# Mutating a nanobody against an RNA-binding S4 domain-containing protein

The target, an RNA-binding S4 domain-containing protein from the FCB group: MRLDIFLKNTGLIKQRSEAKRACDAGRVQIGGQQAKASHAVVVGEQIHIATPSRLLDIEVLGIPERPPSRRDRRRFYRILREEYLDPYEDLSF

The starting nanobody, numbered sequentially along its chain: QLQLVESGGGLVQAGGSMRLSCAASRNILSYLLGWHRQAPGKQRELVAKIDVIKTNYADSVKGRFTISRDNTKNTVYLQMNSLKVEDTAVYYCAAYLRSVKETYWGQGTQVTVSS

The two are predicted to dock like this:
Amino acid sequence: MRLDIFLKNTGLIKQRSEAKRACDAGRVQIGGQQAKASHAVVVGEQIHIATPSRLLDIEVLGIPERPPSRRDRRRFYRILREEYLDPYEDLSF
Amino acid sequence: QLQLVESGGGLVQAGGSMRLSCAASRNILSYLLGWHRQAPGKQRELVAKIDVIKTNYADSVKGRFTISRDNTKNTVYLQMNSLKVEDTAVYYCAAYLRSVKETYWGQGTQVTVSS
């Protein structure tokens, strides 16, 4: 399964076009390297995802053959790390 | 330990342009990145910062400076246009990691704007 489809079907990224843009921009990485939207997802891979709303590291647990229900999405990955980004946060950085 | 190395500073005439680069020793995907500056006798101040996509600028540089990041090269940039003598400072690259609430600093690069 293509990475952009996997990200959409698991709900990690809401839309396939957004998933493709994130891959093209280097915001989706495997092994510290940019992952192509066309990358064939493999069980056991660790995927690093940066979106405007959160930073995620996940492990692939399974490949859905069709879009799963919202409840079943979590069966296909495990969250290794999750950090929510507050868009209104004013960091004294 | 994250290490940051700035480059691209030097002498430039007012109205000119300059691009600063900051190379990170590790992957930067999870970091909030920024540029700060310190003029002689002044406090260090934020110039620009970039999260995943969202950018923020000091009012004094809006419309003249642009921050960007290249996550595949682990590099952050500051494009400085329409430079003024008041922009003369040491410019520092900074990276903030929310998970440990730590800021990592480069050694700085001198930018001197002559009239």

Every structure and binding outcome here is a computer prediction, not a measurement.

## K49Y/T103V

Does predicted binding survive K49Y/T103V intact?

Prediction: No, it weakens sharply.

In the starting design, our first reference, binder Lys49 hydrogen-bonds to the backbone of target Leu91, and both mutated residues lie against target Phe93. The candidate cannot be placed reliably on the target, and neither mutation can be singled out.

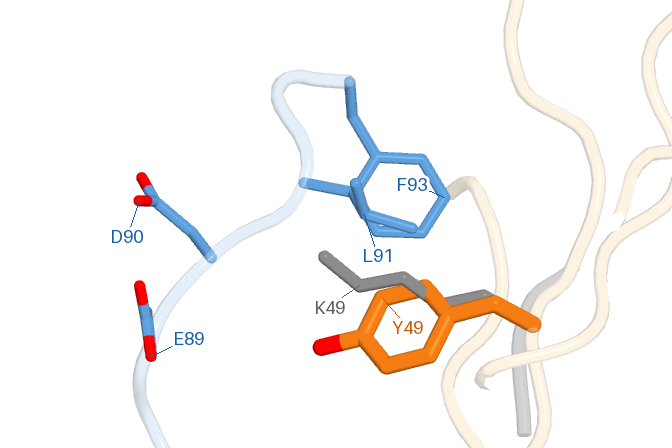
K49Y near target Asp90, Leu91 and Phe93, with the old side chain gray, the new one orange and target residues blue. Dashes in these pictures mark polar contacts in a single prediction; the text goes by what most predictions agree on, which may be fewer bonds.

## V52A

Does V52A improve modelled binding?

Prediction: No, it is far worse.

Binder Val52 rests against target Ala50 and Thr51. No dependable complex emerges with alanine, whose lone methyl group is probably too small to fill that space.

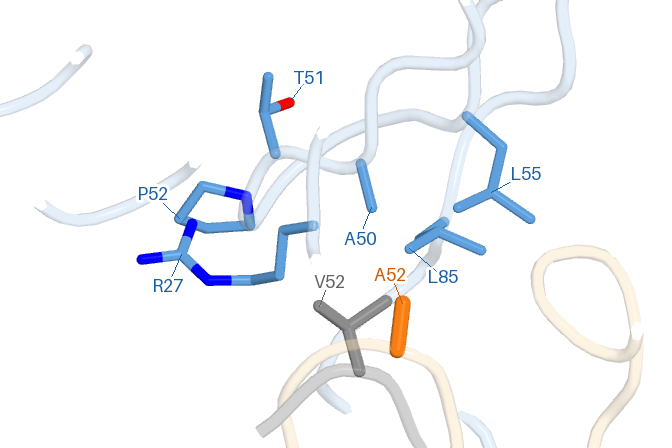
V52A beside target Ala50, Thr51 and Pro52.

## S30Y/R98M

Does S30Y/R98M weaken or strengthen the predicted association?

Prediction: It weakens it greatly.

Binder Ser30 hydrogen-bonds to target Arg81, while binder Arg98 touches target Glu83 and Leu85 and forms a salt bridge with Glu89. Tyrosine's bulk or methionine's lack of charge could be responsible, but the candidate's placement is too uncertain to tell.

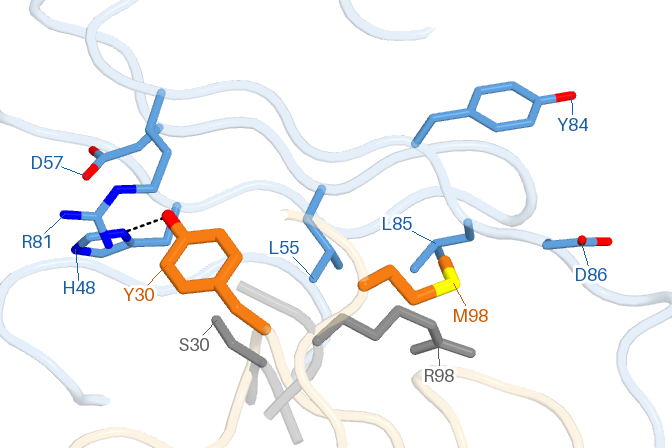
S30Y and R98M with target Asp57, Arg81 and Leu85.

## K54R

Does K54R leave computed binding better or worse than the reference?

Prediction: Better, and this candidate becomes the reference.

Binder Lys54 hydrogen-bonds to the backbone of target Pro87; arginine leans against that proline instead. Its broad, flat end may suit the ring, although the contacts alone do not make the gain obvious.

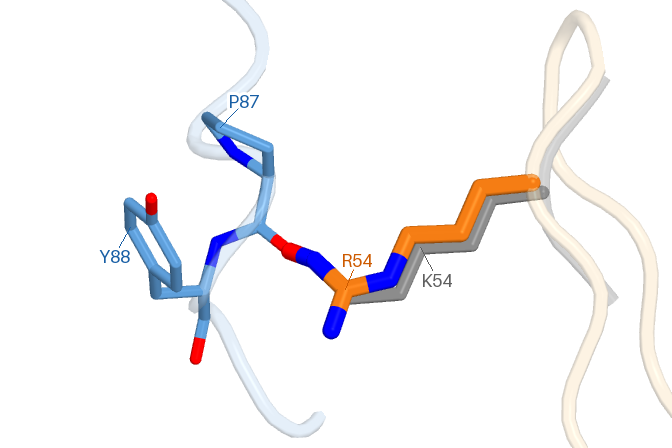
K54R next to target Pro87 and Tyr88.

## S30K

Does predicted binding hold up under S30K?

Prediction: Yes, and it improves, so S30K joins K54R in the reference.

The binder gives up serine's hydrogen bond to target Arg81. Lysine lies along target Leu55 and forms a salt bridge with Asp57, while binder Val52 gains contact with target Arg27. These gains seem to outweigh placing a positive charge near Arg81.

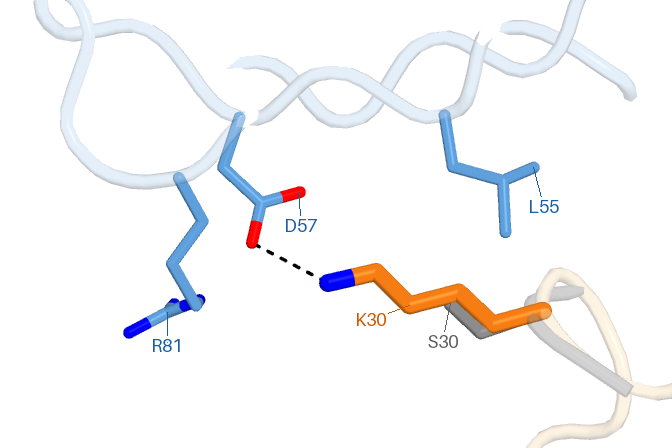
S30K among target Leu55, Asp57 and Arg81.

## K49M

Is K49M expected to make the nanobody bind better?

Prediction: No, binding stays about the same, and the reference keeps lysine.

Binder Lys49 now touches target Phe93 without its earlier hydrogen bond, and methionine touches target Leu91 instead. Trading one nonpolar contact for another plausibly costs little.

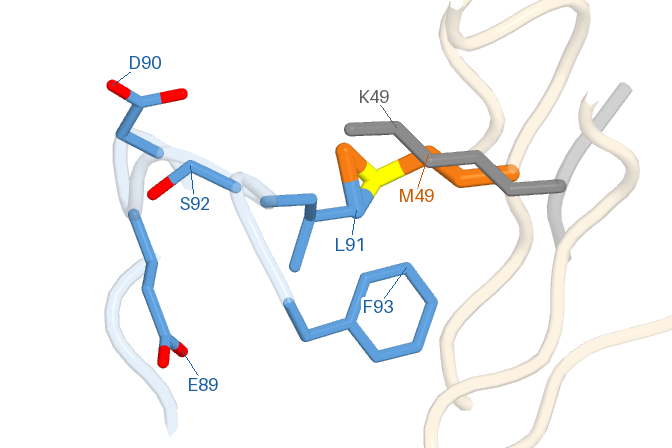
K49M beside target Leu91 and Phe93.

## G34I

Does G34I loosen or tighten the modelled association?

Prediction: It loosens it.

Binder Gly34 only grazes target Phe93. Isoleucine makes fuller contact, but binder Leu32 and Ala94 lose theirs with the same ring, suggesting that the added bulk displaces it.

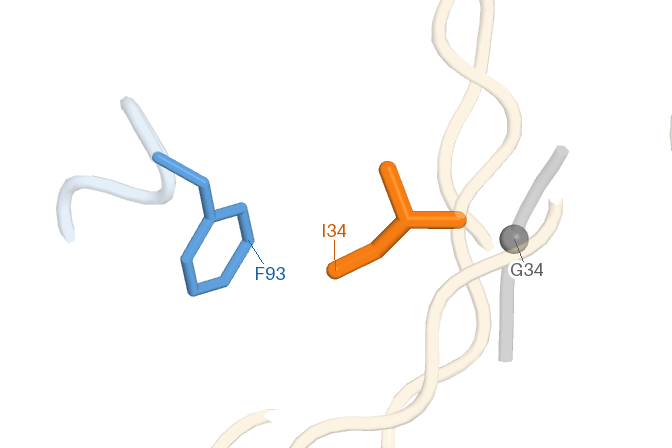
G34I next to target Phe93.

## G34I/S99R

Is predicted binding better or worse with G34I/S99R?

Prediction: Better, and both mutations enter the reference.

Binder Ile34 has no lasting target contact, where glycine grazed Phe93, and Arg99 only brushes target Glu83, as serine did. The larger changes lie elsewhere. Binder Leu32 moves from target Leu91 and Phe93 to Asp90, binder Lys49 gains a hydrogen bond to the Asp90 backbone, and Phe93 leaves binder Ala94 and meets Leu46.

Since G34I alone does worse, S99R makes the difference in this pairing, though its own contacts do not explain why and it is untested by itself.

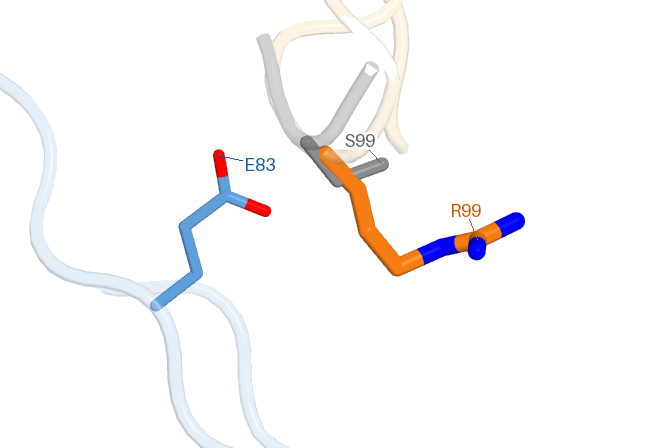
S99R near target Glu83.

## N56F

Does computed binding come through N56F intact?

Prediction: No, it drops steeply.

Binder Asn56 hydrogen-bonds to the backbone of target Leu91 and nestles against Leu91 and Phe93. Phenylalanine holds no stable contact, and binder Val52 loses target Leu85. Despite its hydrophobic neighbors, this position appears to need a small polar side chain.

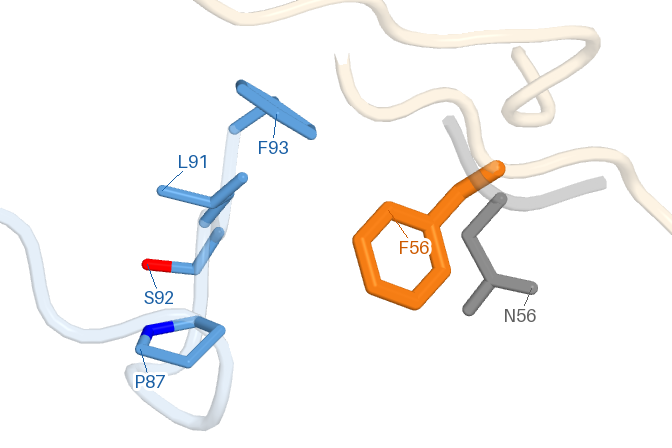
N56F with target Leu91, Ser92 and Phe93.

## K49N

Does K49N raise the predicted affinity?

Prediction: No, it lowers it a great deal.

Binder Lys49 now hydrogen-bonds to the backbones of target Asp90 and Ser92 and touches Leu91 and Phe93. Asparagine reaches only Leu91, bonding to its backbone. Binder Leu32 returns from target Asp90 to Leu91 and Phe93, and binder Ile34 meets Phe93, while binder Leu46 and Asp51 lose contacts.

Methionine's earlier tolerance hints that length matters, though that result comes from a reference without these lysine hydrogen bonds.

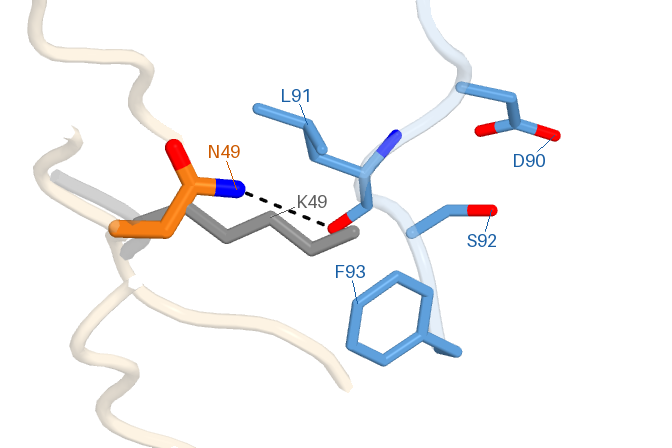
K49N alongside target Asp90, Leu91, Ser92 and Phe93.

## L32H/R54I

Does L32H/R54I strengthen or weaken the computed association?

Prediction: It weakens it severely.

In the reference, binder Leu32 touches target Asp90. Binder Arg54 lies against target Pro52, Pro87 and Leu91 and hydrogen-bonds to the Pro52 backbone. Isoleucine's side chain cannot make that bond, but with paired mutations and no trustworthy complex, the cause stays open.

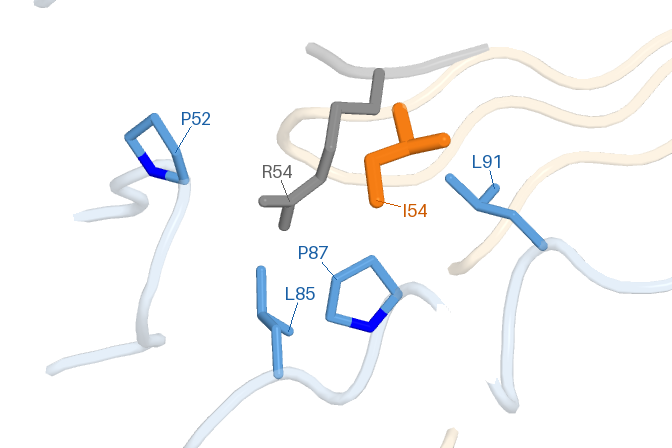
R54I overlaid on the reference pose, near target Pro52, Pro87 and Leu91.

## N27H/N56W

Does N27H/N56W leave modelled binding better or worse?

Prediction: Far worse.

Binder His27 keeps asparagine's hydrogen bond to the backbone of target Gly32 and settles against it, but loses the bond to Gln29. Binder Trp56 gives up asparagine's hold on target Leu91 and Phe93. Binder Leu32, Leu46 and Lys49 also lose interactions, while Ile34 and Arg98 gain some. The resemblance to N56F suggests trouble with a large ring at position 56, although N27H may contribute.

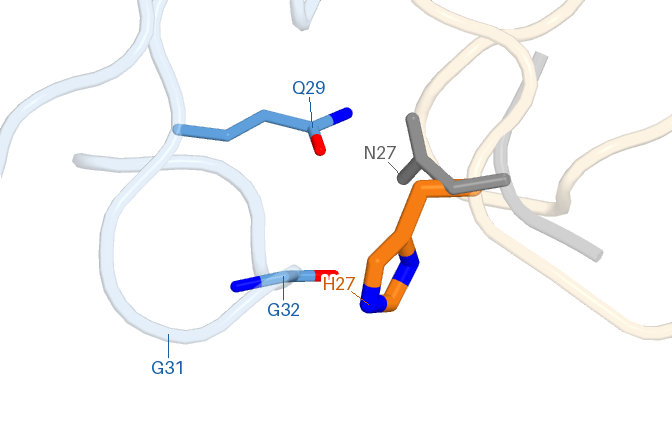
N27H beside target Gln29, Gly31 and Gly32.

## R54F/Y57A

Does predicted binding withstand R54F/Y57A?

Prediction: No, it falls a long way.

Binder Arg54 is closely engaged with target Pro52, Pro87 and Leu91, whereas binder Tyr57 only skims target Phe93. That makes R54F the likelier cause, but the candidate yields no reliable structure and the pair does not separate the effects.

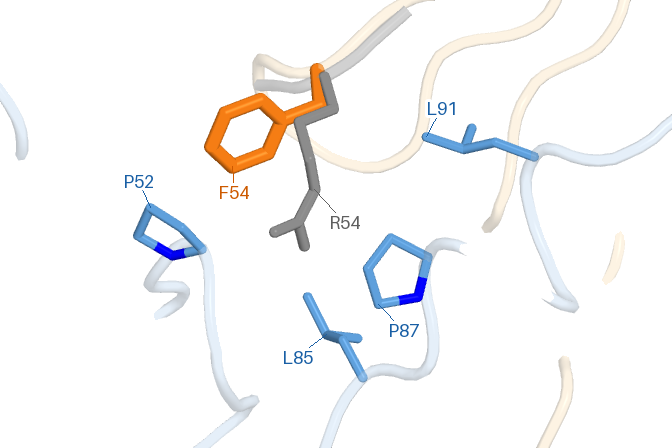
R54F from the paired candidate, superimposed on the reference pose near target Pro52, Pro87 and Leu91.

## R54F

Does R54F alone improve computed binding?

Prediction: No, it is much worse.

Again the nanobody has no convincing placement, so this mutation is damaging even with binder Tyr57 present. Phenylalanine offers a flat surface but no charge or hydrogen-bond donor. Lysine and arginine have both, which may be why they suit this spot beside the target backbone.

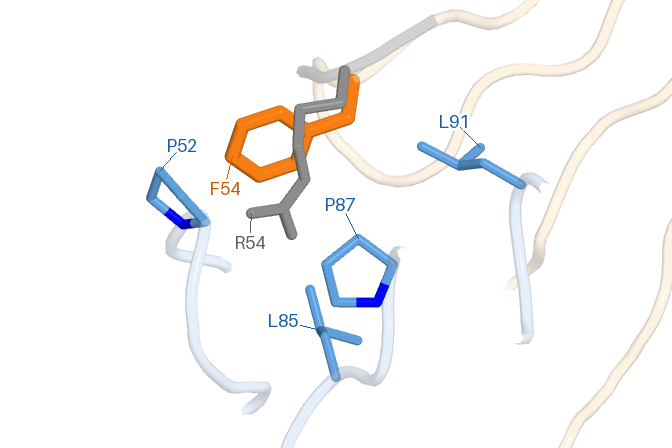
R54F laid onto the reference pose, with target Pro52, Leu85, Pro87 and Leu91.

## L29F

Does L29F weaken or strengthen the modelled association?

Prediction: It weakens it by a wide margin.

Binder Leu29 sits among target Arg27, Gln29, His48 and Ala50. Phenylalanine keeps those neighbors and adds target Ile49, while binder Arg54 loses target Leu91. The contacts hardly explain so large a drop; perhaps the rigid ring nudges the nanobody out of position.

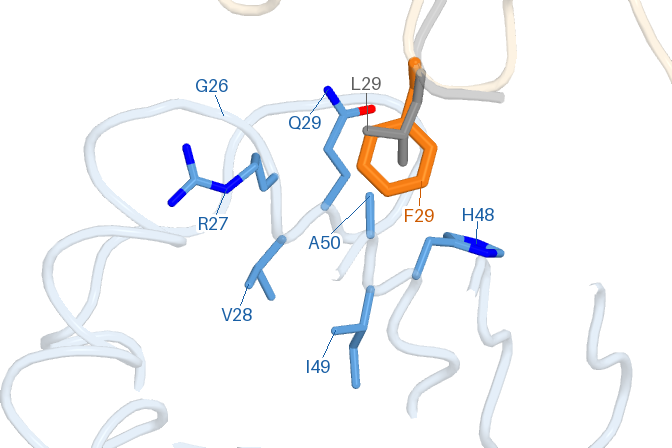
L29F among target Arg27, Gln29, His48, Ile49 and Ala50.

## L32I/D51N

Is L32I/D51N expected to bind better or worse than the reference?

Prediction: Worse.

Each binder position keeps its partner, target Asp90 for 32 and target Leu91 for 51. Binder Arg98 gains a salt bridge with target Glu89, but binder Arg54 loses Leu91. Altered branching or the lost negative charge might disturb the loops, though neither is tested separately.

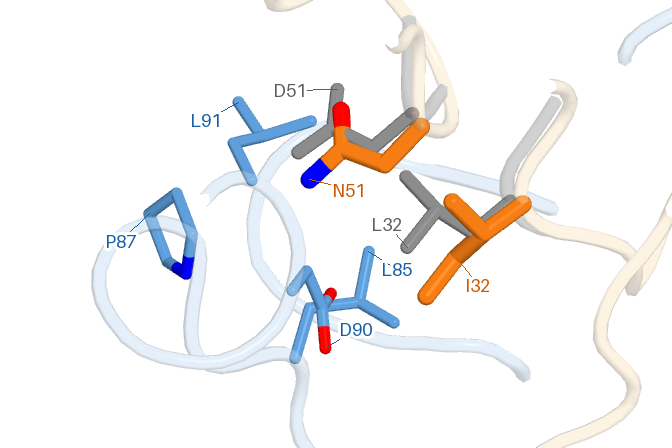
L32I and D51N near target Asp90 and Leu91.

## Y57P

Does modelled binding survive Y57P?

Prediction: Yes, essentially unchanged, and the reference keeps tyrosine.

Both binder side chains make only glancing contact with target Phe93, so the aromatic ring probably contributes little. Binder Arg98 gains a salt bridge with target Glu89, with no clear net benefit.

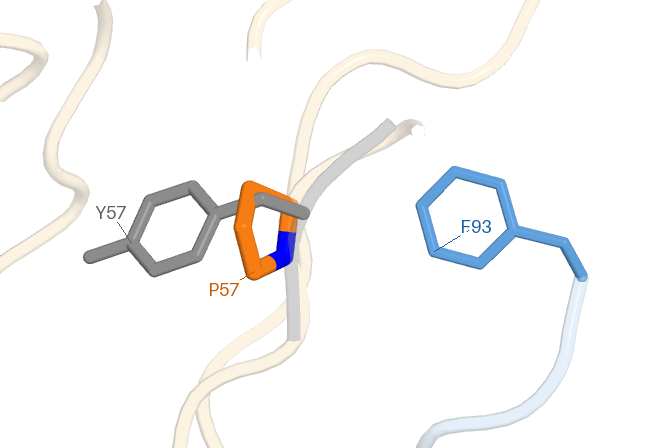
Y57P near target Phe93.

## The resulting nanobody

The best design carries S30K/G34I/K54R/S99R and is predicted to bind far better than the start, with a confidently modelled interface.

Its sequence: QLQLVESGGGLVQAGGSMRLSCAASRNILKYLLIWHRQAPGKQRELVAKIDVIRTNYADSVKGRFTISRDNTKNTVYLQMNSLKVEDTAVYYCAAYLRRVKETYWGQGTQVTVSS

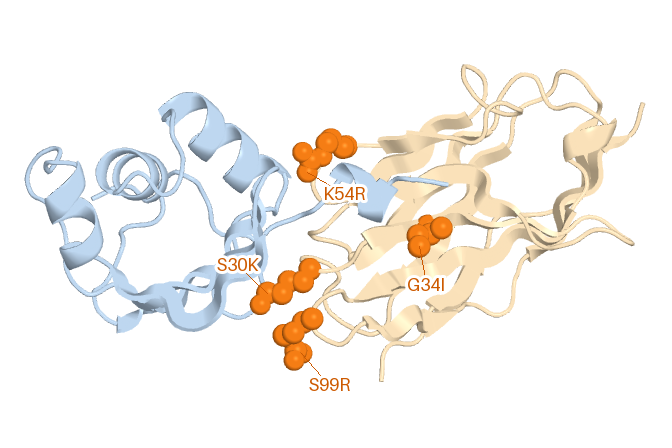
The final complex, with the target pale blue, the binder pale orange and the S30K/G34I/K54R/S99R side chains as orange spheres.

## What this target wants from a binder

The predictions favor side chains that hydrogen-bond to the target's backbone while lying against its nonpolar groups. Binder Lys49 and Asn56 do this along the target's tail, from Asp90 to Phe93, and binder Arg54 does it at target Pro52 while also reaching Pro87 and Leu91.

Around target Arg27 and Ala50, they favor medium-sized aliphatic residues, binder Leu29 and Val52. Nearby, binder position 30 benefits from a lysine that reaches target Asp57. Binder Ile34 and Arg99 are favored as a pair, apparently through indirect effects, while position 57 tolerates even proline.

The predictions argue against aromatic rings at binder positions 29, 54 and 56, shortening Val52 or Lys49, and introducing Ile34 without Arg99. An added contact or salt bridge is no guarantee of better predicted binding, especially when existing contacts with the target's tail are lost.